# Antibody edits against an Enterococcus SRPBCC family protein

The target is an SRPBCC family protein from Enterococcus.

Target sequence: MNKPLFKNIVMILQNIEKALAFLENPNNILKWDSDIAWIAEQQNGLKISRSHQSLNDNEVMTVERNGDQVIYYSKGNHLNYQVVFELIEENGHLEIVETLLFPEKANSSLPIKLLKPVAKHAFATKLDDLATALEQL

Starting antibody Fv, numbered sequentially along each chain: VH: EVQLVQSGAEVKKPGSSVKVSCKASGYTFNTYGMSWVRQAPGQGLEWMGEILPRDGEPYYAQKFQGRVTITADESTSTAYMELSSLRSEDTAVYYCARLLPSPRYDGGYWGQGTLVTVSS VL: NFMLTQPHSVSESPGKTVTISCTRSSGDIGSYLVQWYQQRPGSAPTTVIYRDNKRPSGVPDRFSGSIDSSSNSASLTISGLKTEDEADYYCQSNDGSSPRYVFGGGTKLTVL

Computed backbone of the complex, before any changes:
């Protein structure tokens, strides 16, 4: 069972189907995820090496679309986690809710509760970059 | 400042091998991929392969599969490219480069190049 | 597997503007990153544009990059041409989720 650690929210001007298509295509991750230092396709996902300011130094990430949600699964060297992007059309705008989840009984070398504020900020920064990329579509 | 400093020029006979080094400084060597790119006289740039030093697993262009070996030494922050069974058409300048730019900008970086001349 | 096609050569007078194209043979060019390198004879390439349209520090703002999804191409635009801009220019892109890099064939820019 996965527990939410935090949520971040942005509002953008973009078509929901364009945004969903952009998010579910893993080739686009380099457009907005600033911590990626190296990336390679594997049979079962994306192998990623990250800079020093990340939850994982390296990970395998997979992407799944479920309706108006796109889910990023990370299996990394320190932590397994999920990022759920939920897209909601409202009054001519698109709300994107980013929720970070981790397994209830996580086997982690990281002190998750102490890292929450730093992680929330880092993911908010990436979400702002994603928002910028989506508005330029 | 990121620097990529390569070993000096080499003259080789056909059928032999060459090993070019690339010493990196100014960044965390293990986190970024290191590519090798060659350029024959008067020709364009040709990607040969890449290694992620943290992982040790190289990736090769199909044209060079079986003749090229790319390695990295984390303790010295040095990448190596070895090309075997040399032919005259392997005469080229060989570059190491970081080709995947990060969003926080530090650009792609290139070594100064190493001329390998293959002649009988 | 894809190719990047550039014109073999372009020329233009000092003070004018030139545009060098880079057309991707397969896959949407907008889904990947495009870099542009300048190479003078006897020198290593240097980056003039990265991530489609960003300039490294020290590169004049007369260099710009753009993407045109309708033609599946990238462009390097150099305004206010100077004789020092005479060089070979290469576009480069990736295969996205694979550590495969592809260079365009290169464009010789002559400043007359």
């Amino acid at each position: 069972m996965n527990k939410p650690l935090f949520k971040n929210i942005v509002m953008i001007l973009q078509n929901i189907e364009k945004a969903l298509a952009f998010l579910e295509n893993p080739n686009n991750i380099l457009k907005w995820d600033s911590d990626i230092a190296w990336i390679a396709e594997q049979q079962n996902g994306l192998k990623i090496s990250r800079s020093h300011q990340s939850l994982n130094d390296n990970e395998v990430m997979t992407v799944e679309r479920n309706g108006d949600q796109v889910i990023y699964y990370s299996k990394g060297n320190h932590l397994n986690y999920q990022v759920v992007f939920e897209l909601i059309e409202e009054n001519g705008h698109l709300e994107i809710v980013e929720t970070l989840l981790f397994p209830e009984k996580a086997n982690s070398s990281l002190p998750i509760k102490l890292l929450k504020p730093v992680a929330k900020h880092a993911f908010a920064t990436k979400l702002d970059d994603l928002a910028t990329a989506l508005e330029q579509l | 400042e990121v620097q990529l400093v390569q070993s000096g020029a080499e003259v080789k006979k056909p059928g032999s091998s060459v090993k070019v080094s690339c010493k990196a400084s100014g960044y965390t060597f293990n986190t970024y991929g290191m590519s090798w790119v060659r350029q024959a006289p008067g020709q364009g740039l040709e990607w040969m392969g890449e290694i992620l030093p943290r992982d040790g697993e190289p990736y090769y262009a199909q044209k060079f599969q079986g003749r090229v070996t790319i390695t990295a030494d984390e303790s010295t922050s040095t990448a190596y490219m070895e090309l075997s069974s040399l032919r005259s058409e392997d005469t080229a300048v060989y570059y190491c480069a970081r080709l995947l730019p990060s969003p926080r900008y530090d650009g792609g970086y290139w070594g100064q190049g190493t001329l390998v001349t293959v002649s009988s | 597997n894809f190719m990047l096609t550039q014109p073999h050569s372009v020329s233009e007078s000092p003070g004018k503007t030139v545009t060098i194209s880079c057309t991707r043979s397969s896959g949407d060019i907008g889904s990947y990153l495009v870099q542009w390198y300048q190479q003078r004879p006897g020198s290593a390439p240097t980056t003039v544009i990265y991530r489609d349209n960003k300039r490294p520090s020290g590169v004049p703002d007369r260099f710009s990059g753009s993407i045109d999804s309708s033609s599946n191409s990238a462009s390097l635009t150099i305004s206010g041409l100077k004789t020092e801009d005479e060089a070979d220019y290469y576009c480069q892109s990736n295969d996205g989720s694979s550590p495969r890099y592809v260079f365009g064939g290169g464009t010789k820019l002559t400043v007359l």

All structures and effects on binding described here are computed, not measured in an experiment.

## The heavy chain around target W38

Q: Heavy-chain L52 rests against target W38 and S49. Is L52W a neutral edit for predicted binding?

A: No, it is predicted to be highly detrimental, so the starting design remains the template, meaning the best design so far. The mutant cannot be placed reliably on the target. Tryptophan may be too bulky for the space beside target W38.

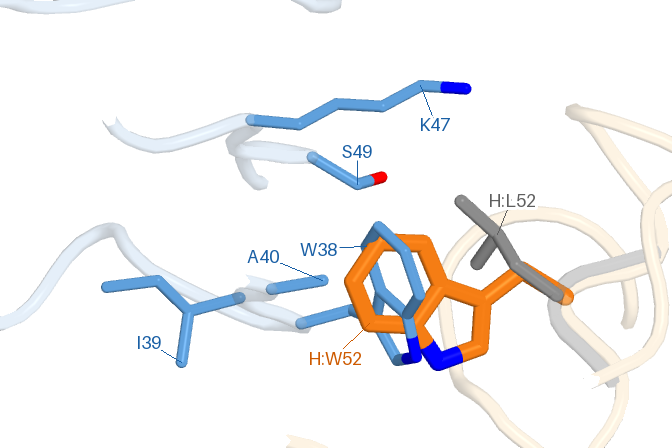
Heavy-chain L52W is overlaid on the template's pose near target W38, K47 and S49, with the old side chain gray, the new one orange and target residues blue. Each close-up shows one of several predicted models, with close polar atoms joined by dashes; the text counts only contacts that most of the models share.

Q: Heavy-chain G33 grazes target A37 and W38, and light-chain S98 grazes target A40 and E41. Is the target expected to be bound less tightly after G33E/S98G?

A: Yes, far less tightly in the prediction, and the template stands. No dependable binding arrangement emerges. Glutamate may force bulk and charge into a tight space, while the new glycine could loosen its loop.

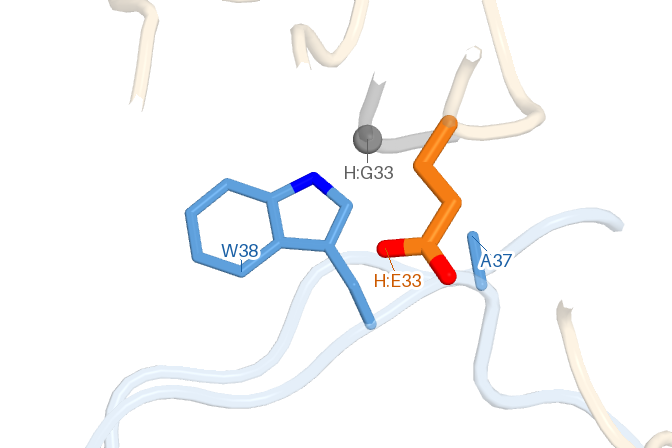
Heavy-chain G33E is shown with target A37 and W38.

Q: What happens to predicted affinity when heavy-chain G33Q alone replaces that same glycine beside target A37 and W38?

A: Predicted affinity falls, and glycine stays. The mutant's placement is again uncertain. Glutamine is uncharged, which suggests that size alone can be a problem here.

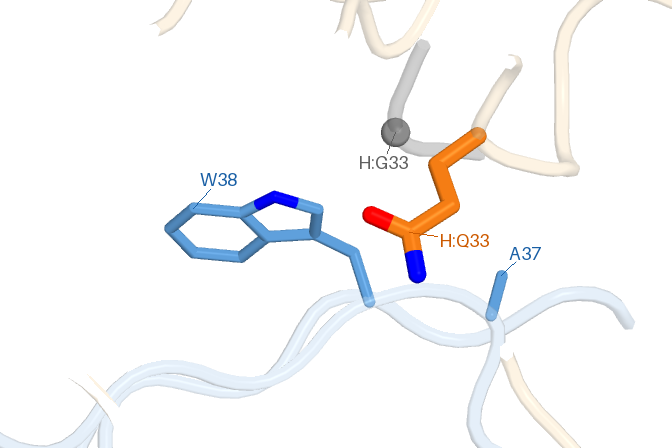
Heavy-chain G33Q is shown with target A37 and W38.

## Loops along the target's strands

Q: Light-chain S31 lightly touches target N25, N27, N28 and K31. Light-chain S97 hydrogen-bonds to target E41 and, through its own backbone, to N27. Is S31N/S97L neutral for predicted binding?

A: Yes, it is predicted to be about neutral, and the template is unchanged. Light-chain N31 stays peripheral, while L97 settles against target P26, N27, I39, E41 and L46 and bonds backbone to backbone with E41. Light-chain Y32 loses its packing against target N27, so gains and losses may cancel.

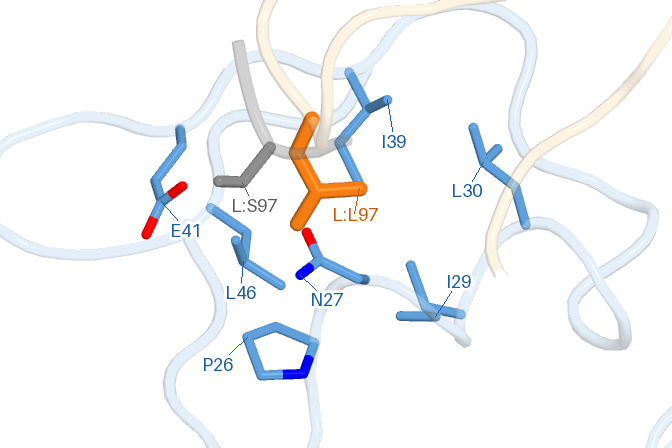
Light-chain S97L is shown among target P26, N27, I39, E41 and L46.

Q: The backbone of heavy-chain T31 hydrogen-bonds to target S49, and light-chain P99 lies against target A40. Will modelled binding be less tight after T31Y/P99F?

A: Yes, modelled binding weakens, and neither edit is kept. Heavy-chain Y31 retains the backbone bond and adds packing with target S51, while light-chain F99 reaches target N27, L30, I39 and L46. However, light-chain S97 loses its bond to target E41. Replacing the rigid proline may reshape that loop, though neither edit is tested alone.

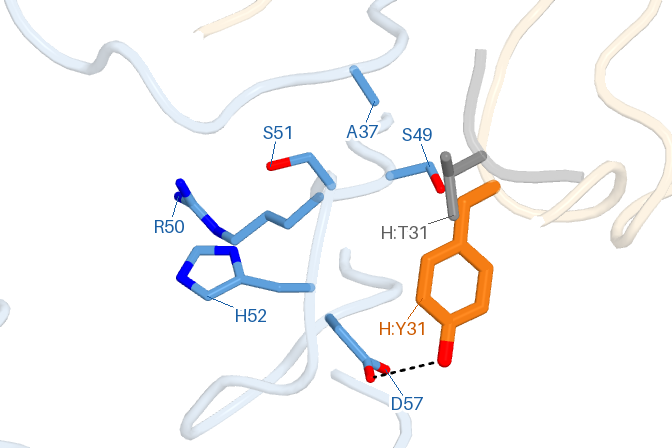
Heavy-chain T31Y is shown near target A37, S49 and S51.

Q: Heavy-chain E57 only brushes target K47. What happens to predicted affinity when E57D is introduced?

A: Predicted affinity holds roughly steady, and the template keeps glutamate. The shorter aspartate has no lasting contact with the target, suggesting that the original touch contributes little.

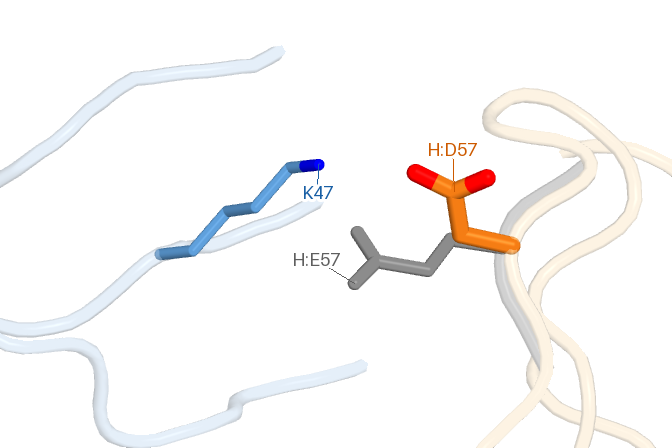
Heavy-chain E57D is shown with target K47.

Q: Light-chain S98 makes only glancing contact with target A40 and E41. Is S98R neutral as far as computed binding goes?

A: Yes, computed binding is about the same, and serine stays. Arginine skims the same residues without forming a salt bridge to target E41. A nearby opposite charge does not guarantee a useful pairing.

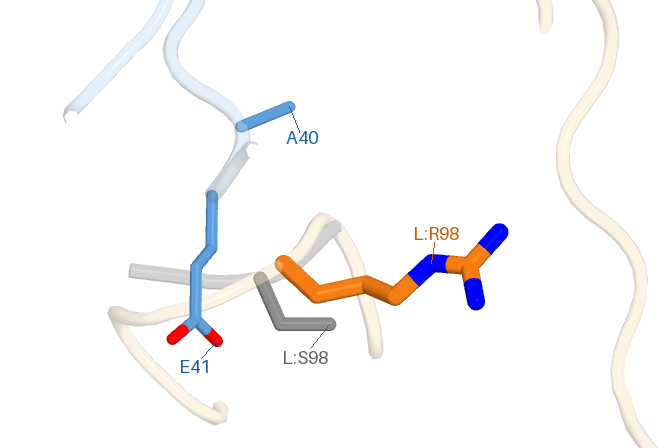
Light-chain S98R is shown with target A40 and E41.

## The target's S34 loop and neighboring strands

Q: Heavy-chain P103 sits against target S34, and light-chain S97 hydrogen-bonds to target N27 and E41. Is the target predicted to be bound less tightly after P103K/S97H?

A: No, tighter binding is predicted, and this mutant becomes the template. Heavy-chain K103 still sits against target S34, adds a backbone-to-backbone hydrogen bond with it and forms a salt bridge to D35. Light-chain H97 both bonds to and presses against target E41, and light-chain S31 gains a hydrogen bond to target N28. Lysine offers a backbone NH and a positive charge that proline lacks, which plausibly suits this acidic loop, but either edit could account for the gain.

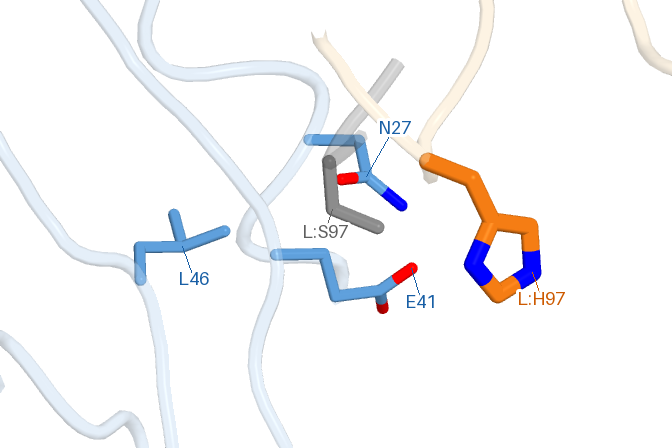
Light-chain S97H is shown with target N27, E41 and L46.

Q: Heavy-chain Y59 covers target W38 and A40, while heavy-chain S102 just reaches target S34, I36 and A37. What does Y59V/S102H do to predicted affinity?

A: Predicted affinity falls sharply, and both edits are dropped. Heavy-chain H102 hydrogen-bonds to target S51 and the backbone of S34 and D35, and also leans on D35. Heavy-chain V59, however, makes no sustained contact. Losing the aromatic packing probably outweighs the new polar bonds, although histidine may carry its own cost.

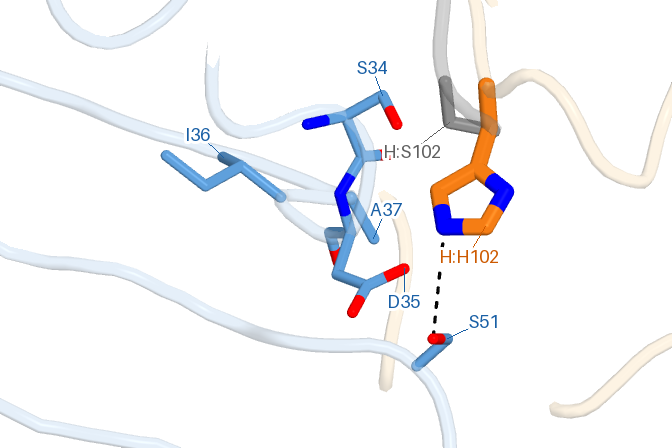
Heavy-chain S102H is shown near target S34, D35 and S51.

Q: Heavy-chain D55 forms a salt bridge with target K47, and heavy-chain Y59 lies against target W38 and A40. Is D55N/Y59I neutral for predicted binding?

A: No, it is predicted to be severely detrimental, and the template stands. The modelled complex is too uncertain to show new contacts. Asparagine removes the charge that pairs with target K47, and isoleucine, like valine, lacks tyrosine's reach and flat face. Either loss could matter.

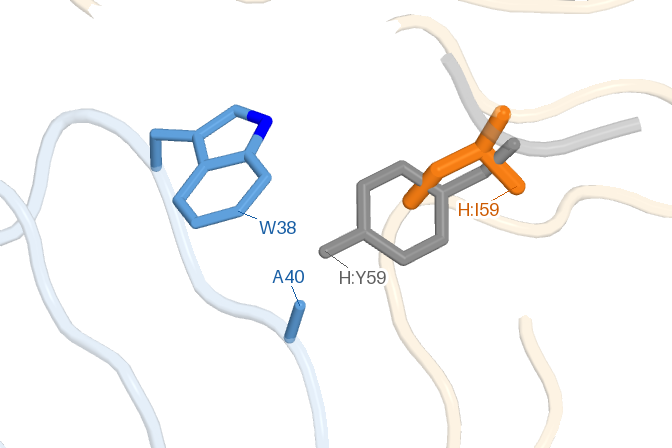
Heavy-chain Y59I is shown with target W38 and A40.

## Around target L30, K31 and I39

Q: Light-chain G30 now only brushes target K31, while light-chain L33 nestles against target L30 and K31. Will modelled binding be less tight after G30D/L33F?

A: Yes, it is modelled as much weaker, and neither edit is retained. With no trustworthy placement, contacts cannot explain why. Phenylalanine might crowd the target helix, or the antibody loop might need glycine's backbone freedom.

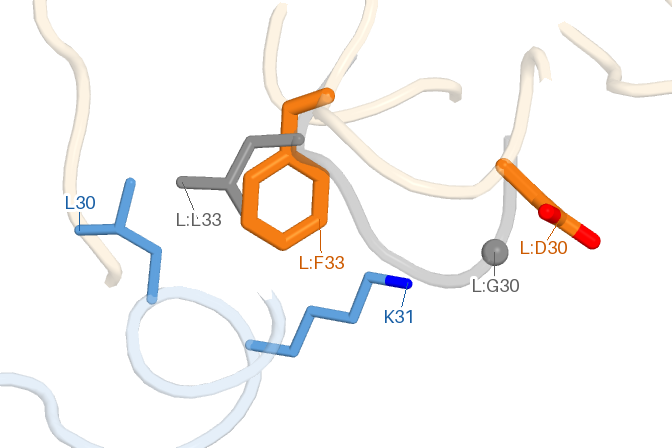
Light-chain G30D/L33F is shown with target L30 and K31.

Q: Heavy-chain G33 grazes target A37 and W38, and light-chain P99 now lightly touches target I39 and A40. What happens to computed affinity with G33F/P99G?

A: Computed affinity drops steeply, and the template is unchanged. As with glutamate and glutamine at heavy-chain position 33, no reliable complex emerges. That pattern suggests there is little room for a side chain, although losing the light-chain proline may add to the damage.

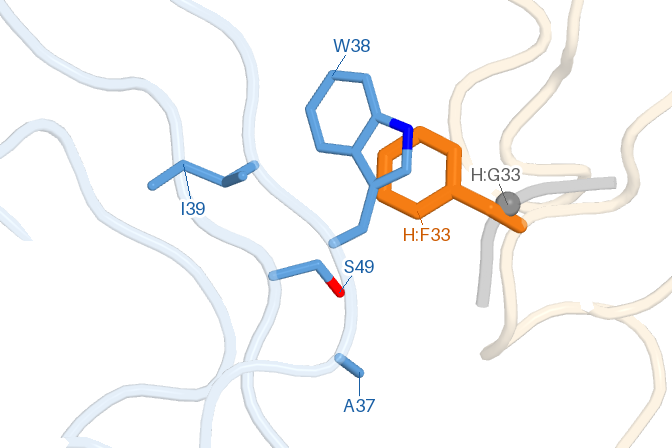
Heavy-chain G33F is overlaid on the template's pose near target A37, W38, I39 and S49.

Q: Heavy-chain L100 fits against target L30 and W38. Is L100V neutral for predicted binding?

A: No, it is predicted to be very detrimental, so leucine stays. Valine contacts target A37 instead. Heavy-chain K103 gains a salt bridge to target D129 but loses its backbone bond to S34, and light-chain S31 loses its bond to target N28. Valine is probably too short to span the hydrophobic patch, and the interface appears to shift in response.

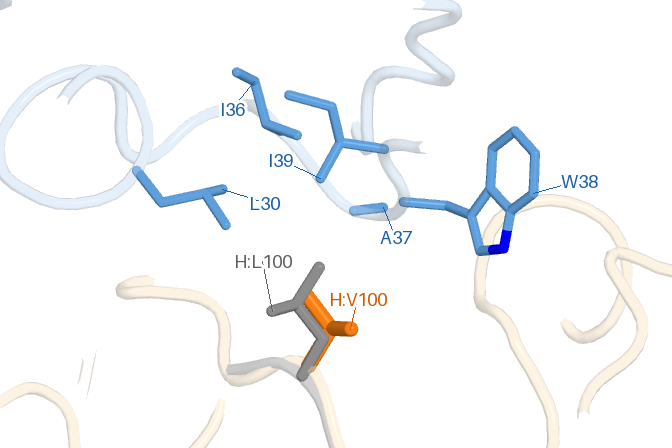
Heavy-chain L100V is shown near target L30, A37 and W38.

Q: Light-chain N94 is in marginal contact with target L30. Is the target expected to be held less tightly after N94R?

A: No, it is expected to be held more tightly, and the edit joins the template. Arginine hydrogen-bonds to the backbone of target I39, which its length probably brings within reach. The gain comes despite lost hydrogen bonds from heavy-chain R54 to target D57, light-chain Y32 to target K31 and light-chain H97 to target E41.

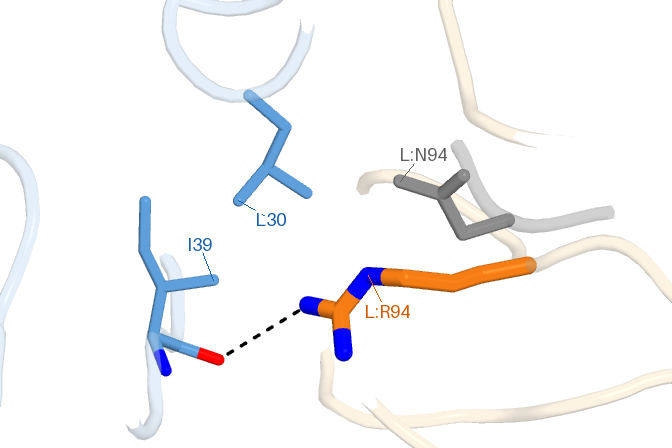
Light-chain N94R is shown with target L30 and I39.

## Polar contacts at target N27 and W38

Q: Light-chain Y32 rests on target N27 and hydrogen-bonds to it, while light-chain R100 has no persistent target contact. What happens to predicted affinity when Y32T/R100Y is introduced?

A: Predicted affinity rises, and both edits enter the template. The backbone of light-chain T32 bonds to target K31, while light-chain Y100 still makes no lasting contact. Target N27 gains hydrogen bonds from light-chain H97 and the backbone of light-chain G96. The smaller threonine may give their loop room to approach, or the new tyrosine may shape it indirectly.

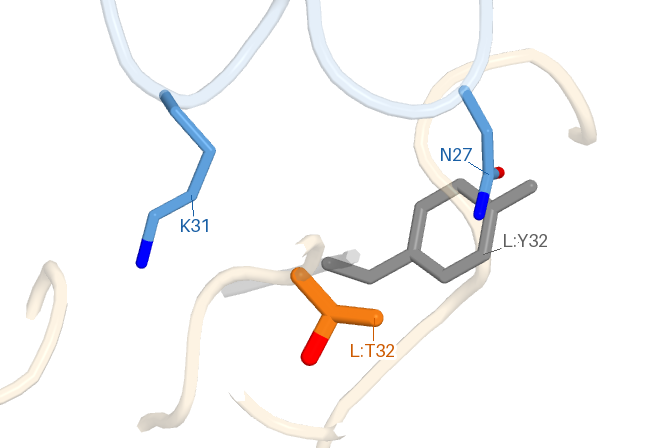
Light-chain Y32T is shown with target N27 and K31.

Q: Heavy-chain E50 hydrogen-bonds to target W38. Light-chain H97 now lies against target P26, N27 and E41 and hydrogen-bonds to N27 and E41. Is E50M/H97Q neutral for predicted binding?

A: No, it is predicted to be strongly detrimental, and the template stands. The mutant has no convincing position on the target. Methionine cannot match glutamate as a hydrogen-bond acceptor for tryptophan, and glutamine lacks histidine's ring for packing, so either edit could be responsible.

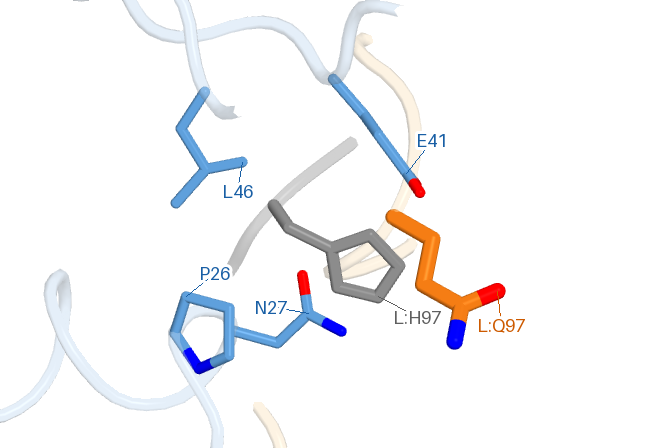
Light-chain H97Q is shown with target P26, N27, E41 and L46.

## The whole interface

The best design carries heavy-chain P103K and light-chain Y32T/N94R/S97H/R100Y. Its interface is modelled with confidence, and its predicted binding is far better than that of the starting design.

Final sequence: VH: EVQLVQSGAEVKKPGSSVKVSCKASGYTFNTYGMSWVRQAPGQGLEWMGEILPRDGEPYYAQKFQGRVTITADESTSTAYMELSSLRSEDTAVYYCARLLPSKRYDGGYWGQGTLVTVSS VL: NFMLTQPHSVSESPGKTVTISCTRSSGDIGSTLVQWYQQRPGSAPTTVIYRDNKRPSGVPDRFSGSIDSSSNSASLTISGLKTEDEADYYCQSRDGHSPYYVFGGGTKLTVL

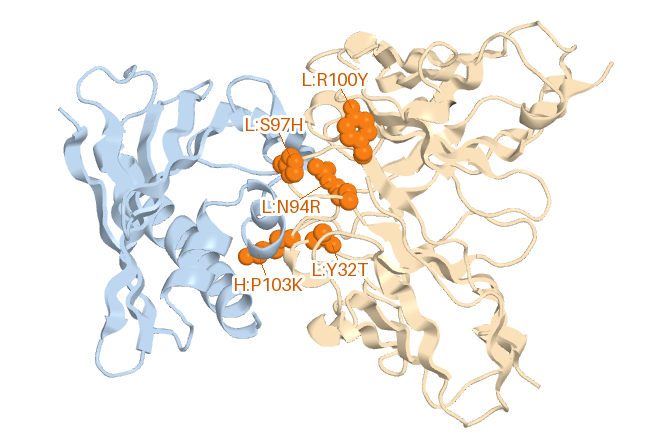
The final complex is shown with the target pale blue, the antibody pale orange and the side chains that differ from the start as orange spheres.

The predictions favor a binder that covers target L30, A37, W38 and A40 with well-fitted hydrophobic side chains: leucines at heavy-chain 52 and 100 and light-chain 33, and tyrosine at heavy-chain 59. Glycine is preferred at heavy-chain 33. Around this patch, they favor keeping acidic partners, with heavy-chain E50 at target W38, heavy-chain D55 at target K47 and light-chain D52 at target K31.

They also favor hydrogen bonds to the target's backbone. Light-chain R94 reaches target I39 and is the only improvement isolated to one edit. Light-chain H97 engages the backbone of target E41 while also packing and bonding at N27, with a small threonine at light-chain 32. Heavy-chain K103 bonds to the backbone of target S34 and pairs with an acidic target residue, which is D129 in the best design.

The predictions argue against adding bulk at heavy-chain 33 or 52 and against shortening heavy-chain L100. With less certainty, because the edits come in pairs, they also disfavor removing the heavy-chain Y59 ring, neutralizing heavy-chain E50 or D55, enlarging light-chain G30 or L33, and replacing light-chain P99.